# A nanobody against a Fusobacteriaceae phage tail assembly protein

The site on this phage tail assembly protein from Fusobacteriaceae mixes nonpolar side chains with charges of both signs, spread over strands, helices and loops. A binder has to cover the oily surface while accommodating the polar groups around it, which are costly to strip of water. All structures here are predicted, and every outcome is computed from them rather than measured.

Target sequence: MKETNETEDKNIEEKAETQPKNIKPKIELKEDKVIVTLGGPITFNGEKIGKIELDFNSITGAEICEAESESLGKFFTPLPDVNYSTAYQAAIAAKASGIPFEAILELKSKDFRVITECTKGFLLG

Starting nanobody: QVQLVESGGGSVQAGGSLRLSCAASGNTSSIFIMGWFRQAPGKEREGVAALLISLGLEYYADSVKGRFTVSLDNAKNTVYLQMNSLKPEDTALYYCAARGSSSGGGGGGRRSTLYWGQGTQVTVSA

Computed backbone of the complex, before any changes:
């Protein structure tokens, strides 16, 4: 009742699949923006995203309204102040960077938290 | 408005250590990133270290990794730069910088502003 060859094949494939790329995100402070280098780069609609540049002063009033509408339309957040909503913070980060909201939502959790914490700092200051 | 005051600069021999301090005052709750820059004579100002306050996330320029450490004392609103194993090429005017957020007074929404200290001189002799 002994397994024949599955263990060896799984070990080889598991070894190749489990080589980790878990690198911490990095922050650079520039005069007009905050640059976040992702620890876990992603591919979104065929485009590779490894770095997000947050230019908070570039955001227009129309983009703020769009960010609020997009975040509430996807994730209802019953908060008195939308600035505490993680979804809103992500939508604002999308406007600040030119990265689609949907792509921001696909970031690995560590990268996502850095992005939303930077944005929260801007929003709540 | 945020004001930043550096201290702790001075002269040391190569291999020595210094600790820079940057005390923040004013609307310090608006600050979400603090950092250190330096400018050697005849060179452009360059980023040395940065700290995302909420997560304690640190960044260092490659030229100072392993030798410099940034840290924050929230109770004193003070960021530090511990500089070890100093080299003559570390000689520069060191600036504290803070990125803060403020509501626009007469102009509308929020602004993200980078505040600067006056600078403190670090001189490392061979």
């Amino acid at each position: 009742m002994k397994e024949t060859n599955e263990t060896e094949d799984k070990n080889i494939e598991e070894k190749a699949e489990t080589q980790p790329k878990n690198i911490k995100p990095k922050i650079e402070l520039k005069e007009d923006k905050v640059i976040v280098t992702l620890g876990g780069p992603i591919t979104f609609n065929g485009e590779k995203i490894g770095k997000i540049e947050l230019d908070f002063n570039s955001i227009t009033g129309a983009e703020i309204c769009e960010a609020e509408s997009e975040s509430l339309g996807k994730f209802f957040t019953p908060l008195p102040d939308v600035n505490y909503s993680t979804a809103y913070q992500a939508a604002i980060a999308a406007k600040a960077s030119g990265i689609p909201f949907e792509a921001i939502l696909e970031l690995k959790s560590k990268d996502f938290r850095v992005i939303t914490e930077c944005t929260k700092g801007f929003l709540l200051g | 408005q945020v004001q930043l005051v550096e201290s702790g600069g001075g002269s040391v021999q190569a291999g020595g250590s210094l600790r820079l301090s940057c005390a923040a005052s004013g609307n310090t709750s608006s600050i979400f990133i603090m950092g250190w820059f330096r400018q050697a004579p005849g060179k452009e100002r360059e980023g040395v270290a940065a700290l995302l306050i909420s997560l304690g996330l640190e960044y260092y320029a490659d030229s100072v990794k392993g030798r410099f450490t940034v840290s924050l004392d929230n109770a004193k609103n003070t960021v530090y730069l511990q500089m070890n194993s100093l080299k003559p090429e570390d000689t520069a005017l060191y600036y504290c910088a803070a990125r803060g957020s403020s509501s626009g007074g007469g102009g509308g929404g929020r602004r993200s502003t980078l505040y600067w200290g006056q600078g403190t001189q670090v001189t490392v002799s061979a």

Numbering runs sequentially along each chain, with no antibody scheme, and replacements always refer to the binder.

In the starting model, binder I33 and F37 lie against the target's strand residue L29. CDR2 spans target I27 and the helical stretch from R113 to C118. Binder F32 and several CDR3 residues gather around target F122, while binder R99 reaches the target's K30–E31 turn.

## CDR2 and the edge of CDR1

Trial 1, L57Y, ranks about level with the starting design. The CDR2 leucine packs against target I27 and V114. Tyrosine keeps I27, trades V114 for K24 and P25, and hydrogen-bonds to the P25 backbone. The gains and the loss may cancel, and the replacement is not kept.

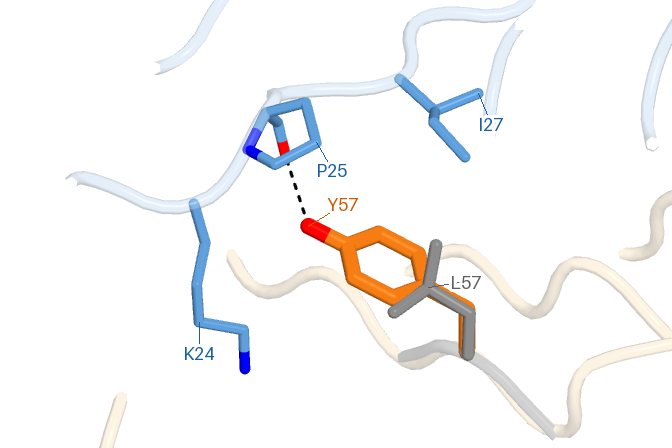
L57Y near target K24, P25 and I27, with the old binder overlaid on the new pose: old side chain gray, new one orange, target residues blue. Each close-up shows one of several predicted models, with close polar atoms joined by dashes; some don't hold up in repeat predictions, and the text doesn't count them.

Trial 2 makes S29T in CDR1, and predicted binding is essentially unchanged. Serine and threonine both only graze target G125, so the extra methyl group seems to have little to cover. The starting design remains the best so far.

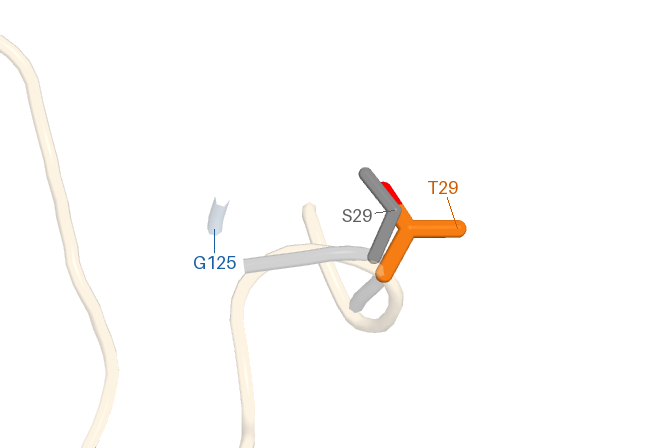
S29T beside target G125.

## CDR3 and the helical face

In trial 3, S112H ranks far lower. Histidine preserves this CDR3 position's backbone hydrogen bond to target N57 and its packing on F122. Binder W116 gains contact with target E31, but binder R110 loses its hydrogen bond to the F122 backbone and its packing on L123. The larger ring may unsettle the surrounding loop. It is discarded.

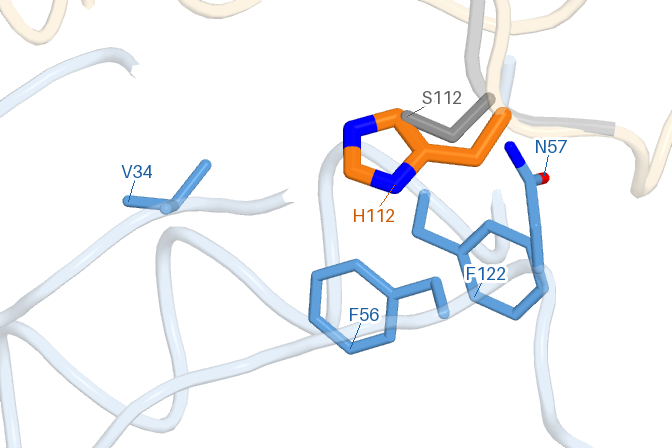
S112H among target V34, F56, N57 and F122.

Trial 4 combines L57Y/S112A, a pair predicted to bind more weakly. Alanine retains serine's contacts with target N57 and F122. Tyrosine covers target K24, P25 and V114, this time without I27 or the P25 hydrogen bond. Since L57Y alone is neutral, suspicion falls on the alanine or on the combination. Neither is kept.

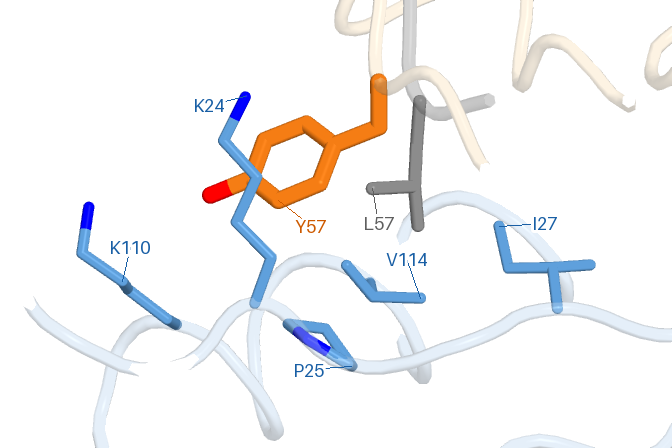
L57Y with target K24, P25, I27, K110 and V114.

The calculation strongly disfavors L55R/R110Y in trial 5. In CDR2, leucine lies across target R113, V114 and E117; arginine gives up V114 and brings its positive charge close to R113. In CDR3, R110 packs on target F122 and L123 and hydrogen-bonds to their backbone, whereas tyrosine merely brushes N57 and F122. Either the repulsion or the lost bonds could account for the drop, and both replacements are set aside.

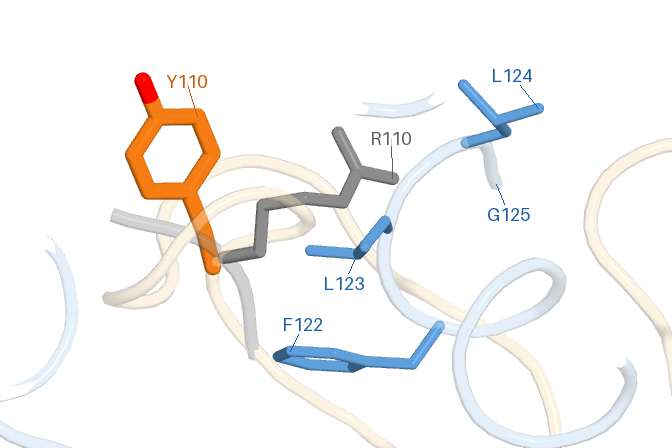
R110Y near target F122, L123, L124 and G125.

Trial 6, I33T/R110M, also ranks far lower and is dropped. The model cannot place this binder reliably, so its new contacts are unknown. Threonine offers less nonpolar surface than the CDR1 isoleucine that covers target L29 and V34, and methionine cannot donate arginine's hydrogen bonds. The two effects cannot be separated.

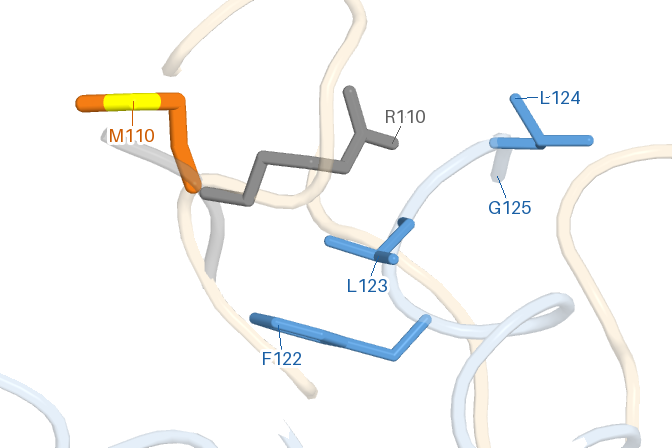
R110M with the target stretch from F122 to G125.

With L55I/S112P, trial 7 is predicted to bind far more weakly. Isoleucine keeps only target E117 among leucine's partners. Proline packs on target F56, N57 and F122, but it has no backbone NH, and the hydrogen bond to N57 disappears. So does the bond from binder R110 to the F122 backbone. Target E31 gains a salt bridge with binder R45 and packing from W116, apparently too little to compensate. The pair is not kept.

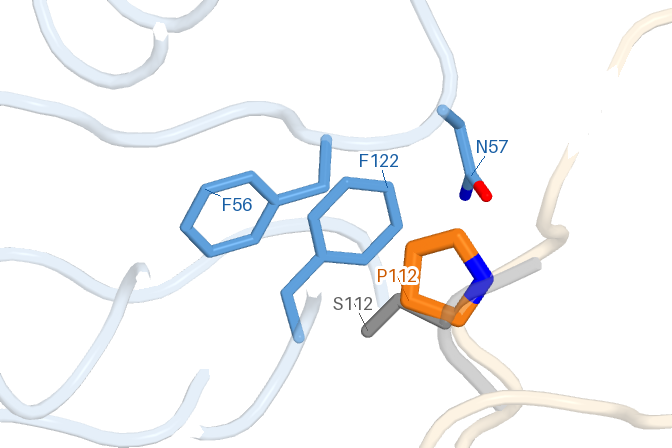
S112P against target F56, N57 and F122.

Trial 8 introduces S54N/R111Q and ranks lower. The CDR2 serine hydrogen-bonds to target E117, which asparagine hardly reaches. The CDR3 arginine packs on target N57, while glutamine only skims N57 and F122. Both replacements stay polar, but their different lengths may spoil the fit. The starting design still leads.

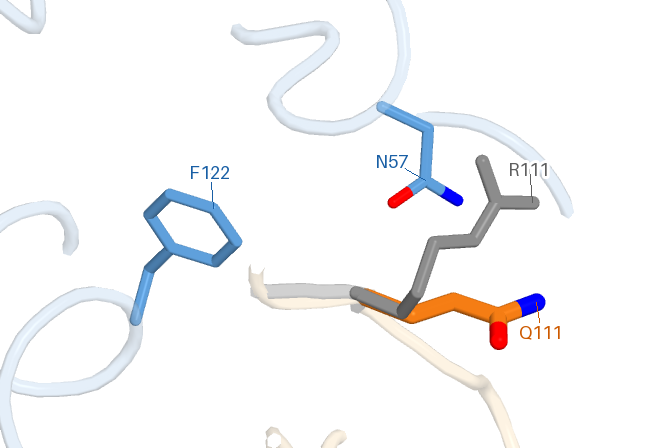
R111Q near target N57 and F122.

## CDR2 and the target's strands

L52W/R99T, in trial 9, is strongly disfavored by the calculation. No dependable binding arrangement emerges. Tryptophan may be too bulky for leucine's place against target I27 and C118. Threonine is much shorter than the CDR3 arginine, which lies on target L29 and hydrogen-bonds to the K30 and E31 backbone. Either could be responsible, and neither is retained.

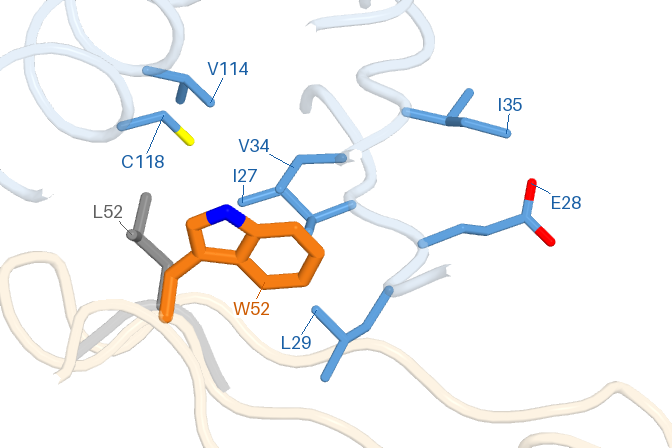
L52W overlaid on the earlier design's pose, near target I27, L29, V34, V114 and C118.

Trial 10 makes G56L/E58T and ranks higher. Neither CDR2 position holds a steady contact with the target before or after, so direct contacts do not explain the gain. Replacing a flexible glycine and removing a negative charge may alter the loop's preferred shape. The pair is carried forward as the best design so far.

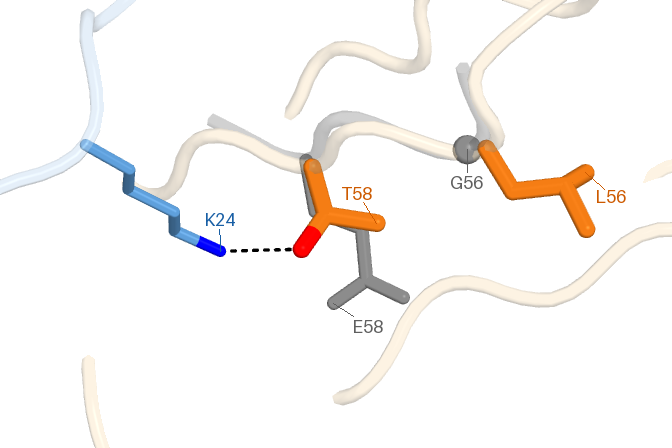
G56L/E58T near target K24.

## CDR3 and CDR1 near the target's C terminus

Trial 11 tests S112A alone, and the variant is predicted to bind more weakly than the trial 10 design. Like serine, alanine packs on target F56 and F122 and keeps the backbone hydrogen bond to N57. Elsewhere, binder W116 loses a hydrogen bond to target E31. The local contacts reveal no cause, though serine's hydroxyl may help organize CDR3. Serine stays.

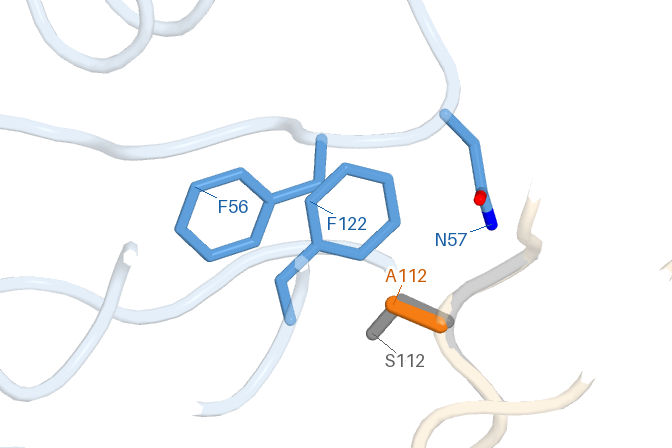
S112A beside target F56, N57 and F122.

The calculation disfavors S30R in trial 12. The CDR1 arginine packs on target G125, which serine only grazes. Binder L114 gains packing on target L29, and W116 again loses its bond to E31. Extra contact with a terminal glycine may not repay the cost of ordering a long, charged side chain. The trial 10 design stands.

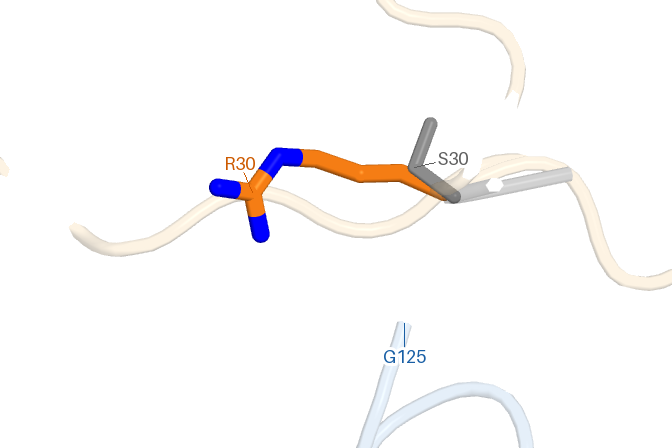
S30R beside target G125.

## CDR2 and CDR3 across strand and helix

Trial 13 applies L57Y to the trial 10 design, and it ranks higher. Here leucine packs only on target V114. Tyrosine keeps that contact, extends over K24, P25 and I27, and hydrogen-bonds to the P25 backbone. Nearby, binder A50 gains target I27, L52 gains E117, and Y59 moves from I27 to P25, while binder L55 loses V114.

The contrast with trial 1 suggests that G56L/E58T, on either side, lets the ring add contacts without sacrificing the old one. This becomes the best design so far.

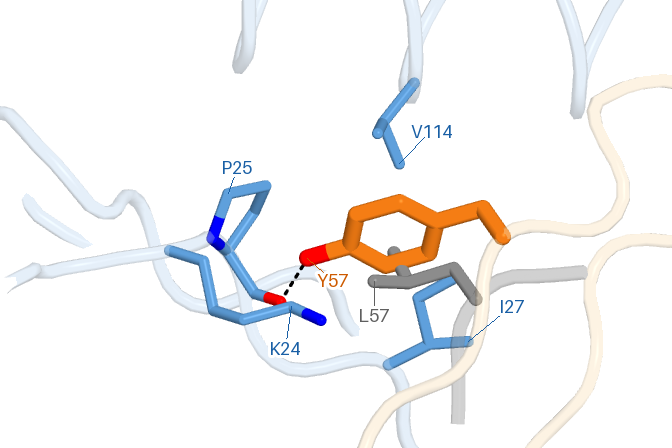
L57Y against target K24, P25, I27 and V114.

For trial 14, L52W/L114T, predicted binding is far weaker, and the model finds no reliable placement. Binder L52 sits against target I27, V114, E117 and C118, where tryptophan may again be too large. In CDR3, threonine offers less surface than the leucine covering target L29, K30 and E31. Tryptophan is never tested alone, so its share is uncertain. Both are dropped.

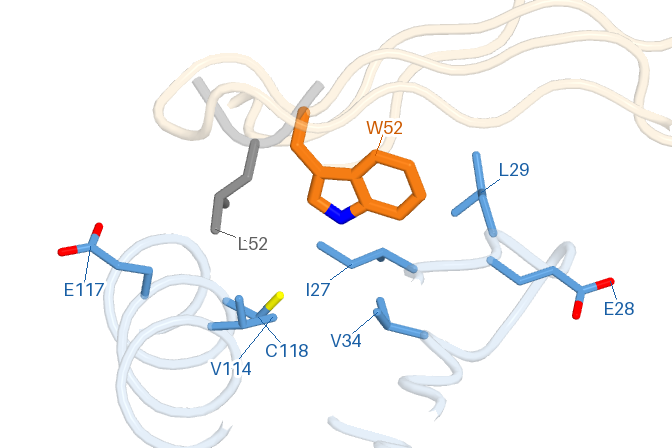
L52W near target I27, L29, V34, V114, E117 and C118.

Trial 15, Y57L/S101N, ranks far lower. Leucine keeps target K24, I27 and V114 but loses the packing and hydrogen bond at P25. In CDR3, asparagine preserves serine's packing and hydrogen bond with target F122 and adds G125. Binder S30 and L55 gain contacts, while I33 and L52 lose some. Undoing the tyrosine probably explains part of the fall, and asparagine may add to it. The trial 13 design stays.

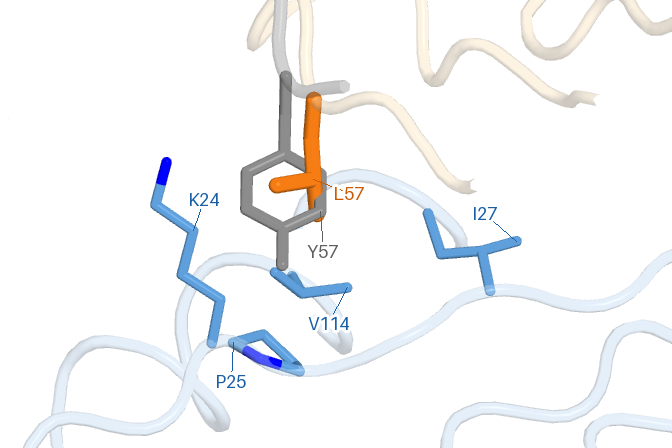
Y57L with target K24, P25, I27 and V114.

Y57F/S102H, trial 16, is disfavored by the calculation. Phenylalanine covers the same target residues as tyrosine but lacks the hydroxyl for bonding to the P25 backbone. Binder A50, Y59 and L114 also lose packing, on target I27, P25 and K30 respectively. CDR3 position 102 has no steady contact as serine or histidine. The missing hydroxyl is a plausible cause, though not isolated, and the pair is set aside.

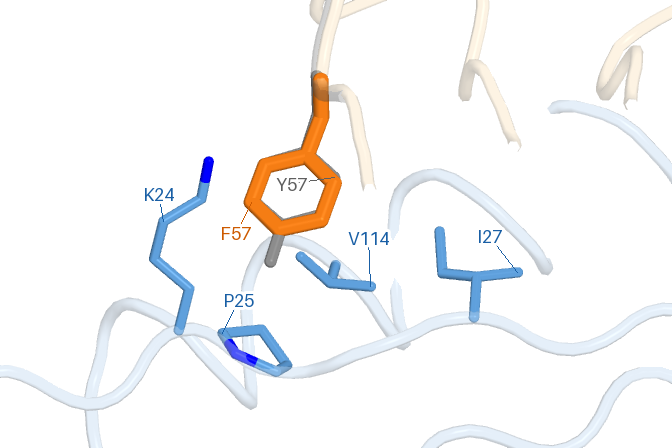
Y57F with target K24, P25, I27 and V114.

Trial 17 makes L55I/R99L, which is predicted to bind more tightly than the trial 13 design. Isoleucine packs on target R113 and E117 just as leucine does. At binder position 99, arginine's hydrogen bonds to the target K30 and E31 backbone and its packing on V34 give way to leucine packing on L29 and D32.

Binder S112 gains hydrogen bonds to target N57 and the D32 backbone, and the backbone of binder L114 bonds to D32. Binder I33, L114 and W116 lose contacts with target I27, K30 and E31 respectively. Leucine may let the target's turn settle differently against CDR3, although neither replacement is tested alone. Both are kept.

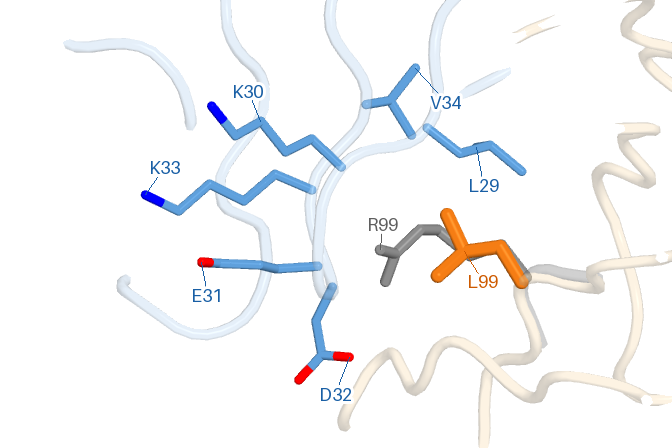
R99L beside target L29, K30, E31, D32, K33 and V34.

## What the predictions favor at this site

The best design overall comes from trial 17 and carries L55I/G56L/L57Y/E58T/R99L. It ranks far higher than the start, and its interface is predicted with confidence.

Final nanobody: QVQLVESGGGSVQAGGSLRLSCAASGNTSSIFIMGWFRQAPGKEREGVAALLISILYTYYADSVKGRFTVSLDNAKNTVYLQMNSLKPEDTALYYCAALGSSSGGGGGGRRSTLYWGQGTQVTVSA

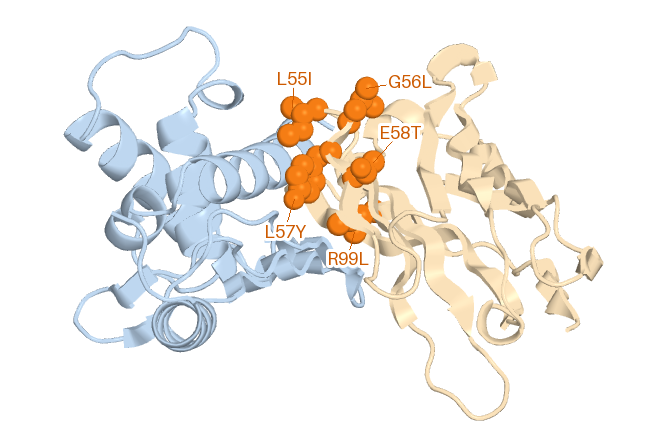
The whole final complex, with the target pale blue, the binder pale orange and side chains that differ from the start as orange spheres.

On the strand side, the predictions favor nonpolar cover for target L29 and V34, supplied by binder I33, F37, L99 and L114, with L52 spanning target I27 and C118. Tyrosine suits binder position 57 when flanked by L56 and T58, offering a ring for packing and a hydroxyl for the target P25 backbone. In the final model, the T58 backbone also bonds to target K24.

On the helical side, they favor retaining binder F32 against target F122, with R110 and S101 bonding to the backbone there. Small hydroxyl side chains suit binder position 54, facing target E117, and position 112, between target N57 and D32. An aliphatic residue fits binder position 55.

The clearest replacements to avoid are histidine or alanine at binder position 112 and arginine at 30, each disfavored alone. Paired trials also argue against tryptophan at 52, proline at 112, losing R110, and placing a positive charge beside target R113. Because L57Y fares differently once its neighbors change, a neutral replacement is worth retesting after its loop is altered.